A glutamate on a helical face of the target, a DUF1484 domain-containing protein from Noviherbaspirillum, holds the starting nanobody's CDR3 loop by hydrogen bonds to its backbone.

Target sequence: MEINRIKQQLARVEQSIEFAREMCERNTQKQICASLRSLNRESAQLKYSLADTRHDEAFRNYGEHLRDTGEFLMRSSERLQHKDTRSALVQLHDELFVLADYLQ

Starting nanobody: QVQLQESGGGLVQPGGSLRLSCAASGFTFKPKVMGWFRQAPGKEREFVAASNTKLGSTNYADSVKGRFTISTDNAKNTVYLQMNSLNSGDTAVYYCAAGFGLFDLDLEPEDVAYWGQGTQVTVSS

Here is the predicted structure of the unmutated complex.
Amino acid sequence: MEINRIKQQLARVEQSIEFAREMCERNTQKQICASLRSLNRESAQLKYSLADTRHDEAFRNYGEHLRDTGEFLMRSSERLQHKDTRSALVQLHDELFVLADYLQ
Amino acid sequence: QVQLQESGGGLVQPGGSLRLSCAASGFTFKPKVMGWFRQAPGKEREFVAASNTKLGSTNYADSVKGRFTISTDNAKNTVYLQMNSLNSGDTAVYYCAAGFGLFDLDLEPEDVAYWGQGTQVTVSS
């Protein structure tokens, strides 16, 4: 597993989270916003840990979590009328799944 | 759709014990972090305890550490708070809370996706 690929993909995920959060601030969907805040905090923690971190059980558990969260965001986006917010969540879902594949 | 229903509150004497329960239903997406906050009259809602229901890790506020124990029954989608050695400072409305984190158990109110309606705990002197 290539740490540099993980770091590059995590940076793409962080950018997608920030874009989605900006869109979410104009929305009353509390659960989506809470999900994005959790992703933001935990992605920052993962980024810090990559230099010293093993790539076993902890990474697999987080990868599974990213897939679950991405599925939640995709399903939530299907009910939104605001196109920019929907697109941001779909893009984030795609980036989360790529990252989850790397953490496998 | 997700509903969190607390129970087990009541009136108890100092030094006594209570066990709170929070039954969760209506999941489209199961939250992995569940916990408890409390709010005394005139105060802000404060963190009490949280658990990751998959990993089993826990976190407690300093004011309750050693006296309160959070646990789960995943078959019943229920989280519990065992409260021992209660004192007047524990008097509050206790709220069940659920969030989307995996390993970050330092919950803030804005991290909470779902709240229960609360159950009153009163420790009478």
């Amino acid at each position: 597993m290539e740490i540099n690929r993980i770091k590059q993909q995590l940076a793409r995920v962080e950018q997608s989270i920030e874009f989605a959060r900006e869109m979410c601030e104009r929305n009353t969907q509390k659960q989506i916003c809470a999900s994005l805040r959790s992703l933001n905090r935990e992605s920052a923690q993962l980024k810090y840990s990559l230099a010293d971190t093993r790539h076993d059980e902890a990474f697999r558990n987080y990868g599974e979590h990213l897939r679950d969260t991405g599925e939640f965001l995709m399903r939530s986006s299907e009910r939104l009328q605001h196109k920019d917010t929907r697109s941001a969540l779909v893009q984030l879902h795609d980036e989360l799944f790529v990252l989850a594949d790397y953490l496998q | 759709q997700v509903q969190l229903q607390e129970s087990g509150g009541g009136l108890v004497q100092p030094g006594g014990s209570l066990r709170l329960s929070c039954a969760a239903s209506g999941f489209t997406f199961k939250p992995k972090v569940m916990g408890w906050f409390r709010q005394a009259p005139g105060k802000e809602r404060e963190f009490v305890a949280a658990s990751n229901t998959k990993l089993g890790s826990t976190n407690y506020a300093d004011s309750v550490k050693g006296r309160f124990t959070i646990s789960t029954d995943n078959a019943k989608n229920t989280v519990y708070l065992q409260m021992n050695s209660l004192n007047s400072g524990d008097t509050a409305v206790y709220y069940c809370a659920a969030g989307f984190g995996l390993f970050d158990l330092d919950l803030e109110p804005e991290d909470v996706a779902y709240w229960g309606q609360g159950t009153q705990v009163t420790v009478s002197s």

That glutamate is the target's E42. Numbering runs sequentially along each chain, without an antibody scheme. All structures and effects on binding here are computed, not measured. Each design makes one edit to the parent sequence, meaning the best so far.

If G101F were adopted, would it be worth keeping? No, predicted binding declines sharply. The binder's G101, in CDR3, only grazes the target's S38, E42 and H65. With phenylalanine there, no reliable binding pose emerges, perhaps because a broad, rigid ring cannot fit the space.

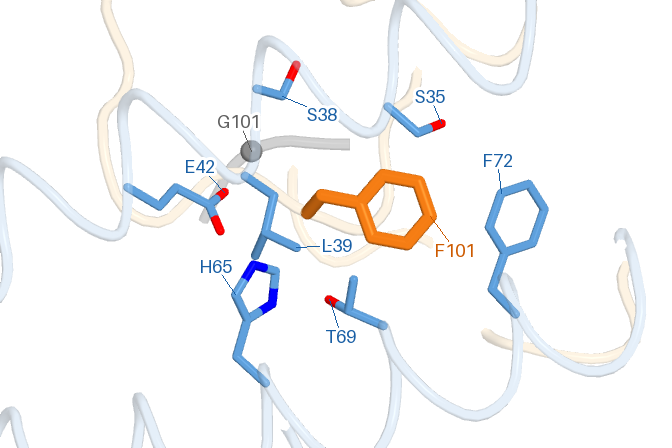
G101F near the target's S38, E42 and H65, with the old side chain gray, the new one orange and target residues blue. These views use one predicted model apiece and draw its polar contacts as dashes; the description keeps to bonds found in a majority of the models.

Verdict on F100L? Strongly detrimental, by prediction. The binder's F100, in CDR3, rests against the target's Q31, S35 and F72, and its backbone hydrogen-bonds to H65. The leucine variant cannot be placed with confidence, suggesting that greasiness alone does not replace the ring's reach and flat shape.

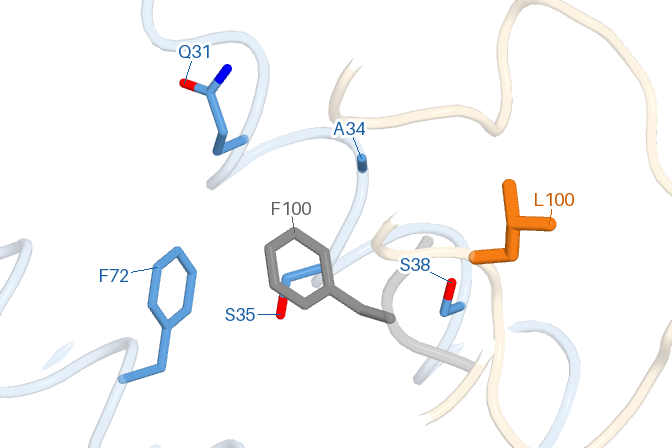
F100L laid onto the parent's pose, with the target's Q31, S35 and F72.

What is the expected affinity change for the K54R variant? A large decrease. The binder's K54, in CDR2, forms a salt bridge with the target's E64. Arginine keeps the charge, yet the modelled pose becomes uncertain. The contacts do not explain why.

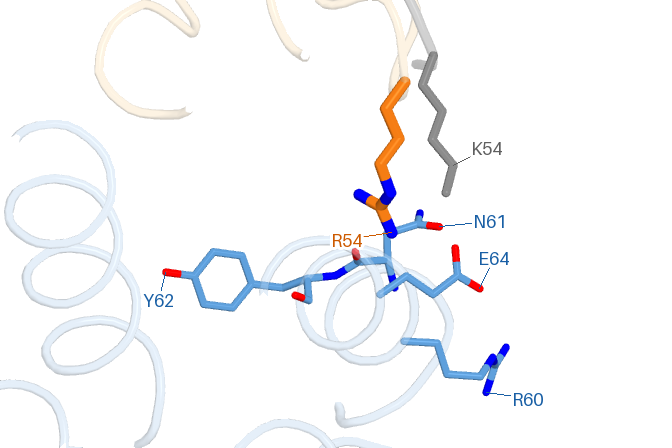
K54R laid onto the parent's pose, near the target's N61 and E64.

Would F103V be worth keeping? No, computed binding falls steeply. The binder's F103, in CDR3, lies against the target's E42, Q45 and Y62, with a backbone hydrogen bond to E42. Valine yields no dependable pose and is probably too short to cover this patch.

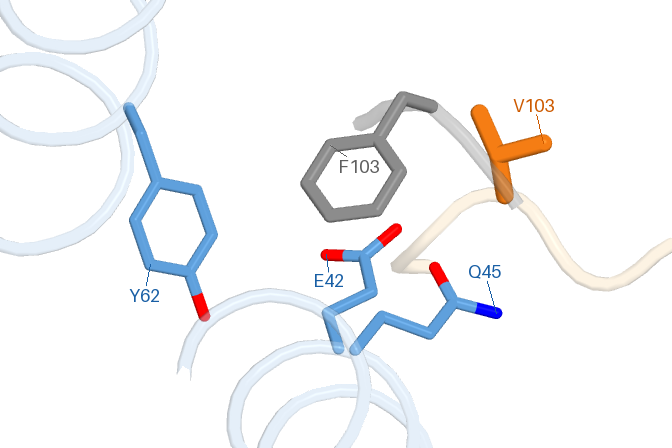
F103V laid onto the parent's pose, with the target's E42, Q45 and Y62.

Verdict on D104V? Predicted to be beneficial. The binder's D104, in CDR3, forms a salt bridge with the target's R41 but also presses against the like-charged E42. Valine gives up the bridge, packs against both and keeps the backbone hydrogen bond to E42.

Elsewhere, the binder's D106 and E108 gain salt bridges to the target's R41 and R37 respectively, and the binder's K32 gains a hydrogen bond to the target's H65. Removing an acid beside E42 may relieve repulsion while another acid takes over at R41. D104V joins the parent sequence.

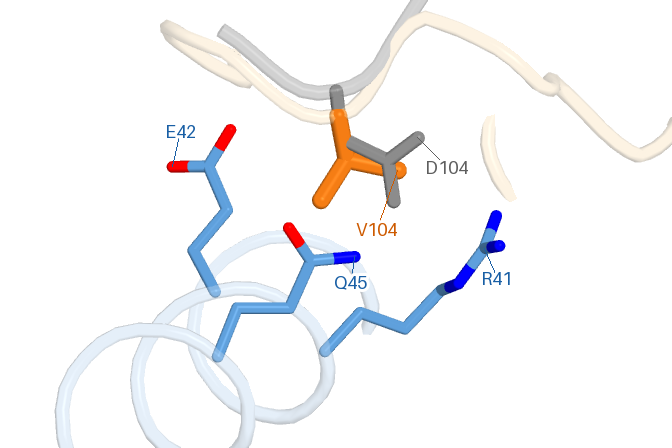
D104V with the target's R41, E42 and Q45.

How is affinity expected to change with L55I? It decreases. The binder's L55, in CDR2, just brushes the target's N61, and isoleucine makes no lasting contact. The binder's F100 picks up the target's A34, but the new hydrogen bond from its K32 to the target's H65 disappears. Branching nearer the backbone may shift the neighbouring loops.

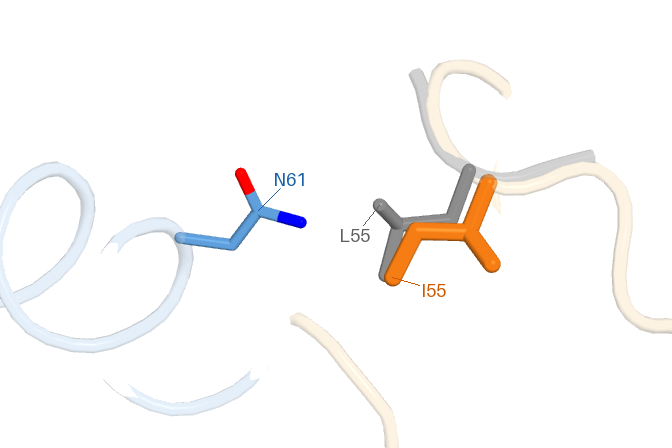
L55I beside the target's N61.

If Y114G were adopted, would it be worth keeping? No, predicted binding drops heavily. The binder's Y114, at the end of CDR3, leans on the target's Q31, and with glycine no convincing pose is found. Removing the side chain takes away that surface and may also loosen the base of the loop.

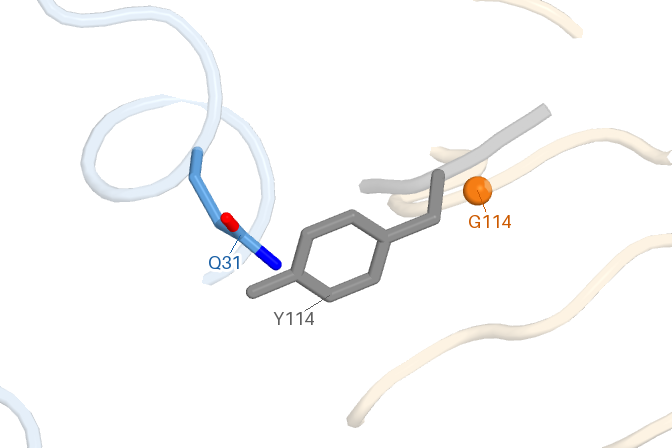
Y114G beside the target's Q31.

Verdict on Y114I? Detrimental, as modelled. Isoleucine scarcely reaches the target's Q31, where tyrosine packs. The binder's F29, in CDR1, shifts from the target's E71 and R75 toward D68 and T69, and the binder's F100 loses its backbone hydrogen bond to the target's H65. A broad ring at 114 seems to help seat the wider interface.

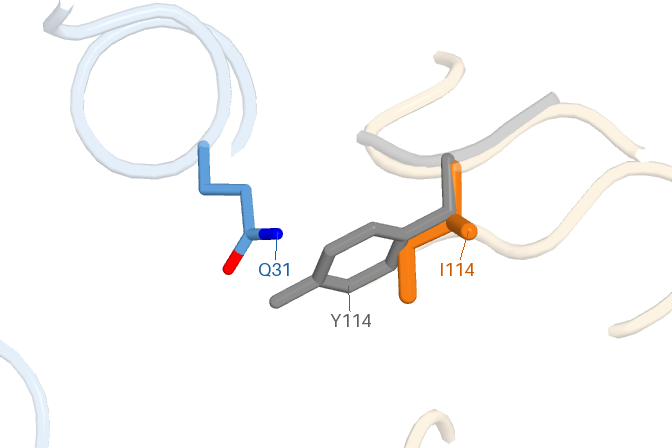
Y114I beside the target's Q31.

What is the expected affinity change for the G101L variant? An increase. Leucine packs against the target's S38 and E42, which glycine hardly reaches. The gain comes even though the binder's F29 trades the target's E71, F72 and R75 for D68. Leucine, slimmer and more flexible than phenylalanine, plausibly fills the gap without crowding it. The parent sequence now carries D104V/G101L.

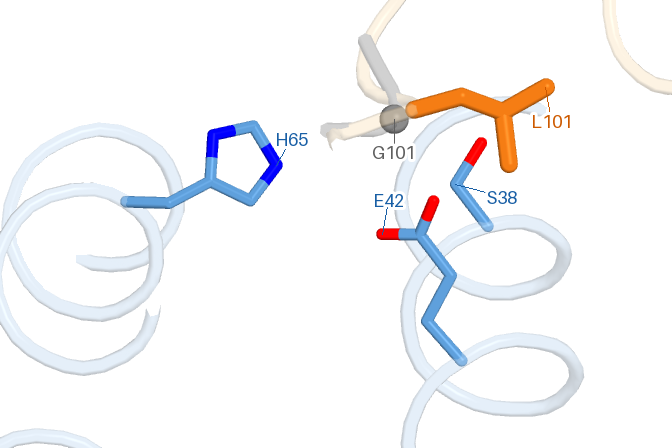
G101L with the target's S38, E42 and H65.

Would L102F be worth adopting? Yes, predicted binding improves. The binder's L102, in CDR3, sits against the target's Y62 and H65. Phenylalanine keeps both contacts and the backbone hydrogen bond to E42, and also reaches N61. A ring probably suits these aromatic neighbours.

The binder's K32 and V104 also gain packing against the target's H65 and R41 respectively, while the binder's F103 stops packing against the target's E42. The parent sequence becomes D104V/G101L/L102F.

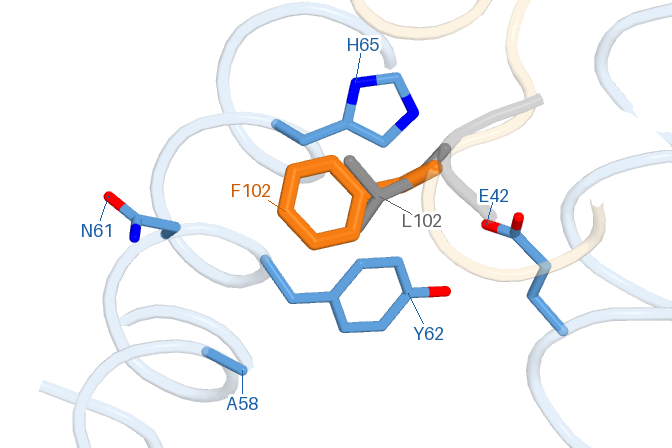
L102F with the target's E42, N61, Y62 and H65.

Verdict on F100V? Computed to be severely detrimental. In this parent, the binder's F100 spans the target's Q31, S35, T69 and F72. Valine keeps only S35 and the backbone hydrogen bond to H65, and the binder's A113 loses its backbone bond to the target's Q31. A short side chain apparently cannot bridge these helices.

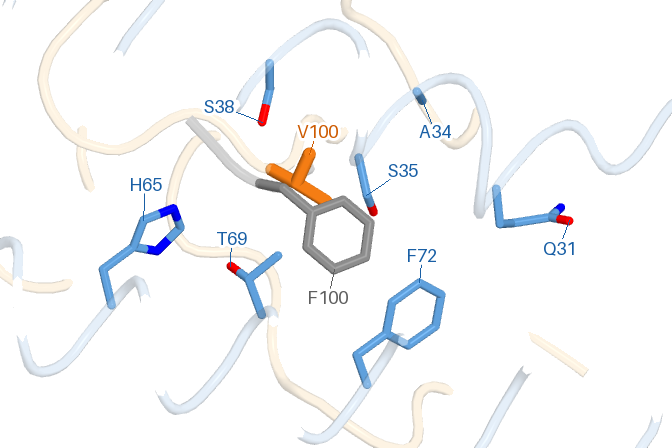
F100V with the target's Q31, S35, H65, T69 and F72.

What affinity change is expected for F100Y? A decrease. Tyrosine adds only a hydroxyl, yet it too loses the target's Q31, T69 and F72, retaining S35 and the backbone bond to H65. The polar tip may keep the ring from settling, so both size and a nonpolar edge seem to matter.

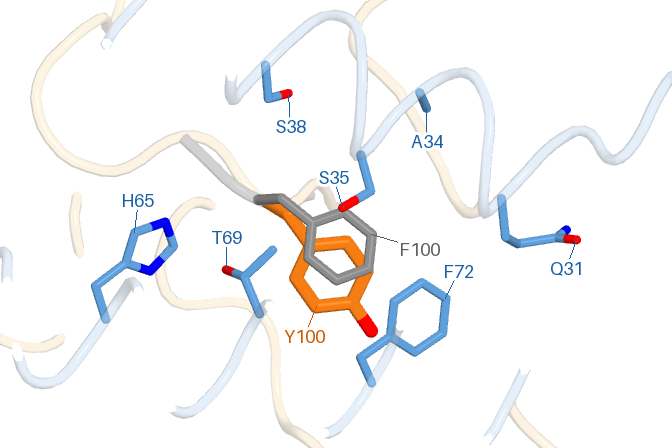
F100Y with the target's Q31, S35, H65, T69 and F72.

If L107F were adopted, would it be worth keeping? No, modelled binding declines greatly. The binder's L107, in CDR3, lightly touches the target's R41, while phenylalanine has no persistent contact. The binder's K32 loses its packing against the target's H65, although new salt bridges form to the target's E64 and R41. These changes hardly explain so large a drop; the ring may disturb the loop's own shape.

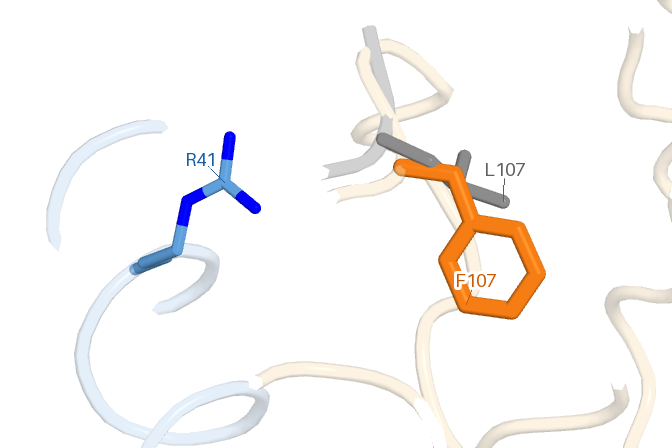
L107F near the target's R41.

Verdict on E108W? Neutral, by prediction. The binder's E108, in CDR3, forms a salt bridge with the target's R37, whereas tryptophan merely skims R37 and R41. The bridge seems dispensable, perhaps because the binder's D111 also pairs with R37. The parent sequence keeps E108.

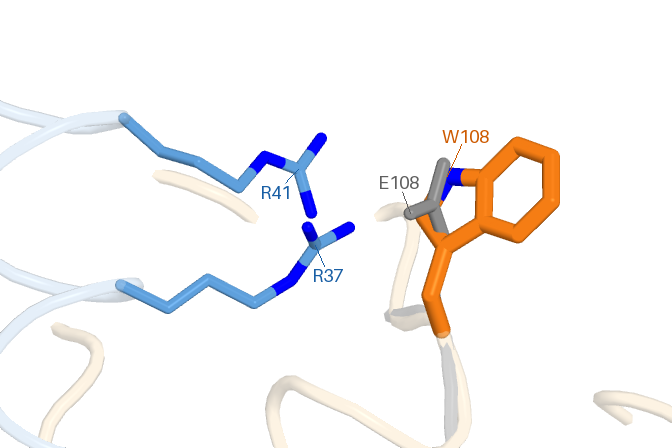
E108W with the target's R37 and R41.

What is the expected affinity change for the F103L variant? A decrease. Leucine preserves the packing against the target's Q45 and Y62 and the backbone bond to E42, and adds packing against E42. However, the binder's K32 no longer rests on the target's H65. The local contacts give no clear reason, though with the valine result this suggests a preference for an aromatic ring.

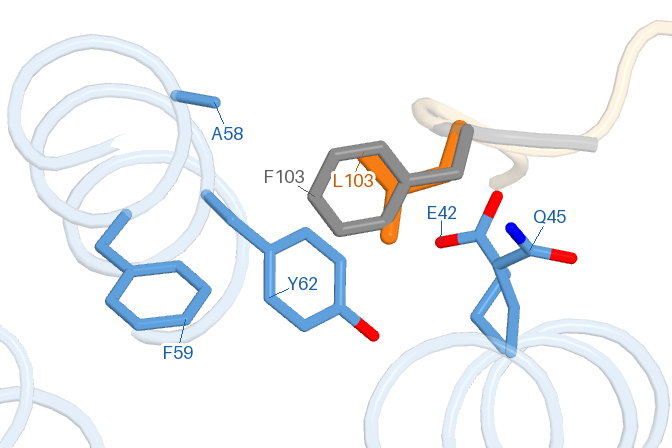
F103L with the target's E42, Q45 and Y62.

Would V104P be worth keeping? No, predicted binding falls sharply. The binder's V104 packs against the target's R41 and E42 and hydrogen-bonds to E42 through its backbone. Proline has no backbone NH to donate and only grazes R41. The neighbouring F103 loses its bond to the target's E42 as well, so proline probably disrupts the loop's grip on this glutamate.

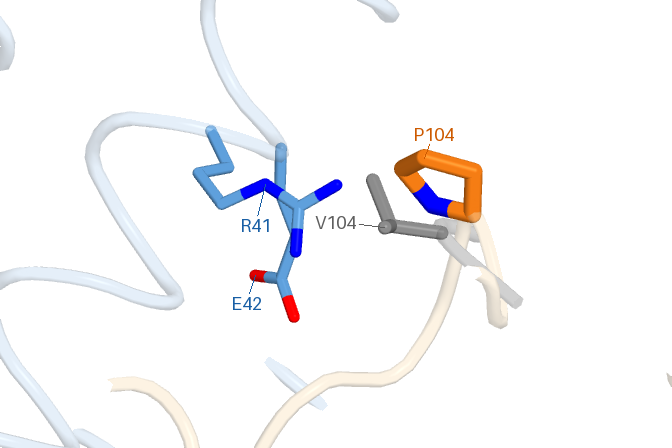
V104P with the target's R41 and E42.

The best design overall is G101L/L102F/D104V, predicted to bind far better than the start, with a confidently modelled interface.

Final nanobody: QVQLQESGGGLVQPGGSLRLSCAASGFTFKPKVMGWFRQAPGKEREFVAASNTKLGSTNYADSVKGRFTISTDNAKNTVYLQMNSLNSGDTAVYYCAAGFLFFVLDLEPEDVAYWGQGTQVTVSS

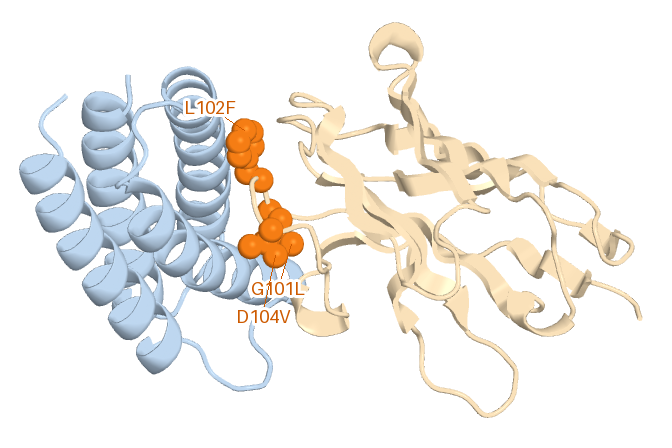
The final complex, with the target pale blue, the binder pale orange and the side chains that differ from the start as orange spheres.

The predictions favor a hydrophobic CDR3 stretch whose backbone at binder positions 102 to 104 hydrogen-bonds to the target's E42. They favor phenylalanine at 100, spanning the target's Q31, S35, T69 and F72, and leucine at 101, against S38 and E42. Phenylalanines at binder positions 102 and 103 flank the target's Y62, and valine at 104 rests on R41 and E42.

Around this core, the favored binder keeps Y114 against the target's Q31, K32 paired with the target's D68, and the acids D106 and D111 facing the target's arginines. Its acid at 108 appears optional.

The predictions argue against smaller or hydroxyl-tipped side chains at binder position 100, phenylalanine at 101 or 107, non-aromatic replacements at 103 or 114, and aspartate or proline at 104. Even the conservative CDR2 edits K54R and L55I are expected to weaken binding.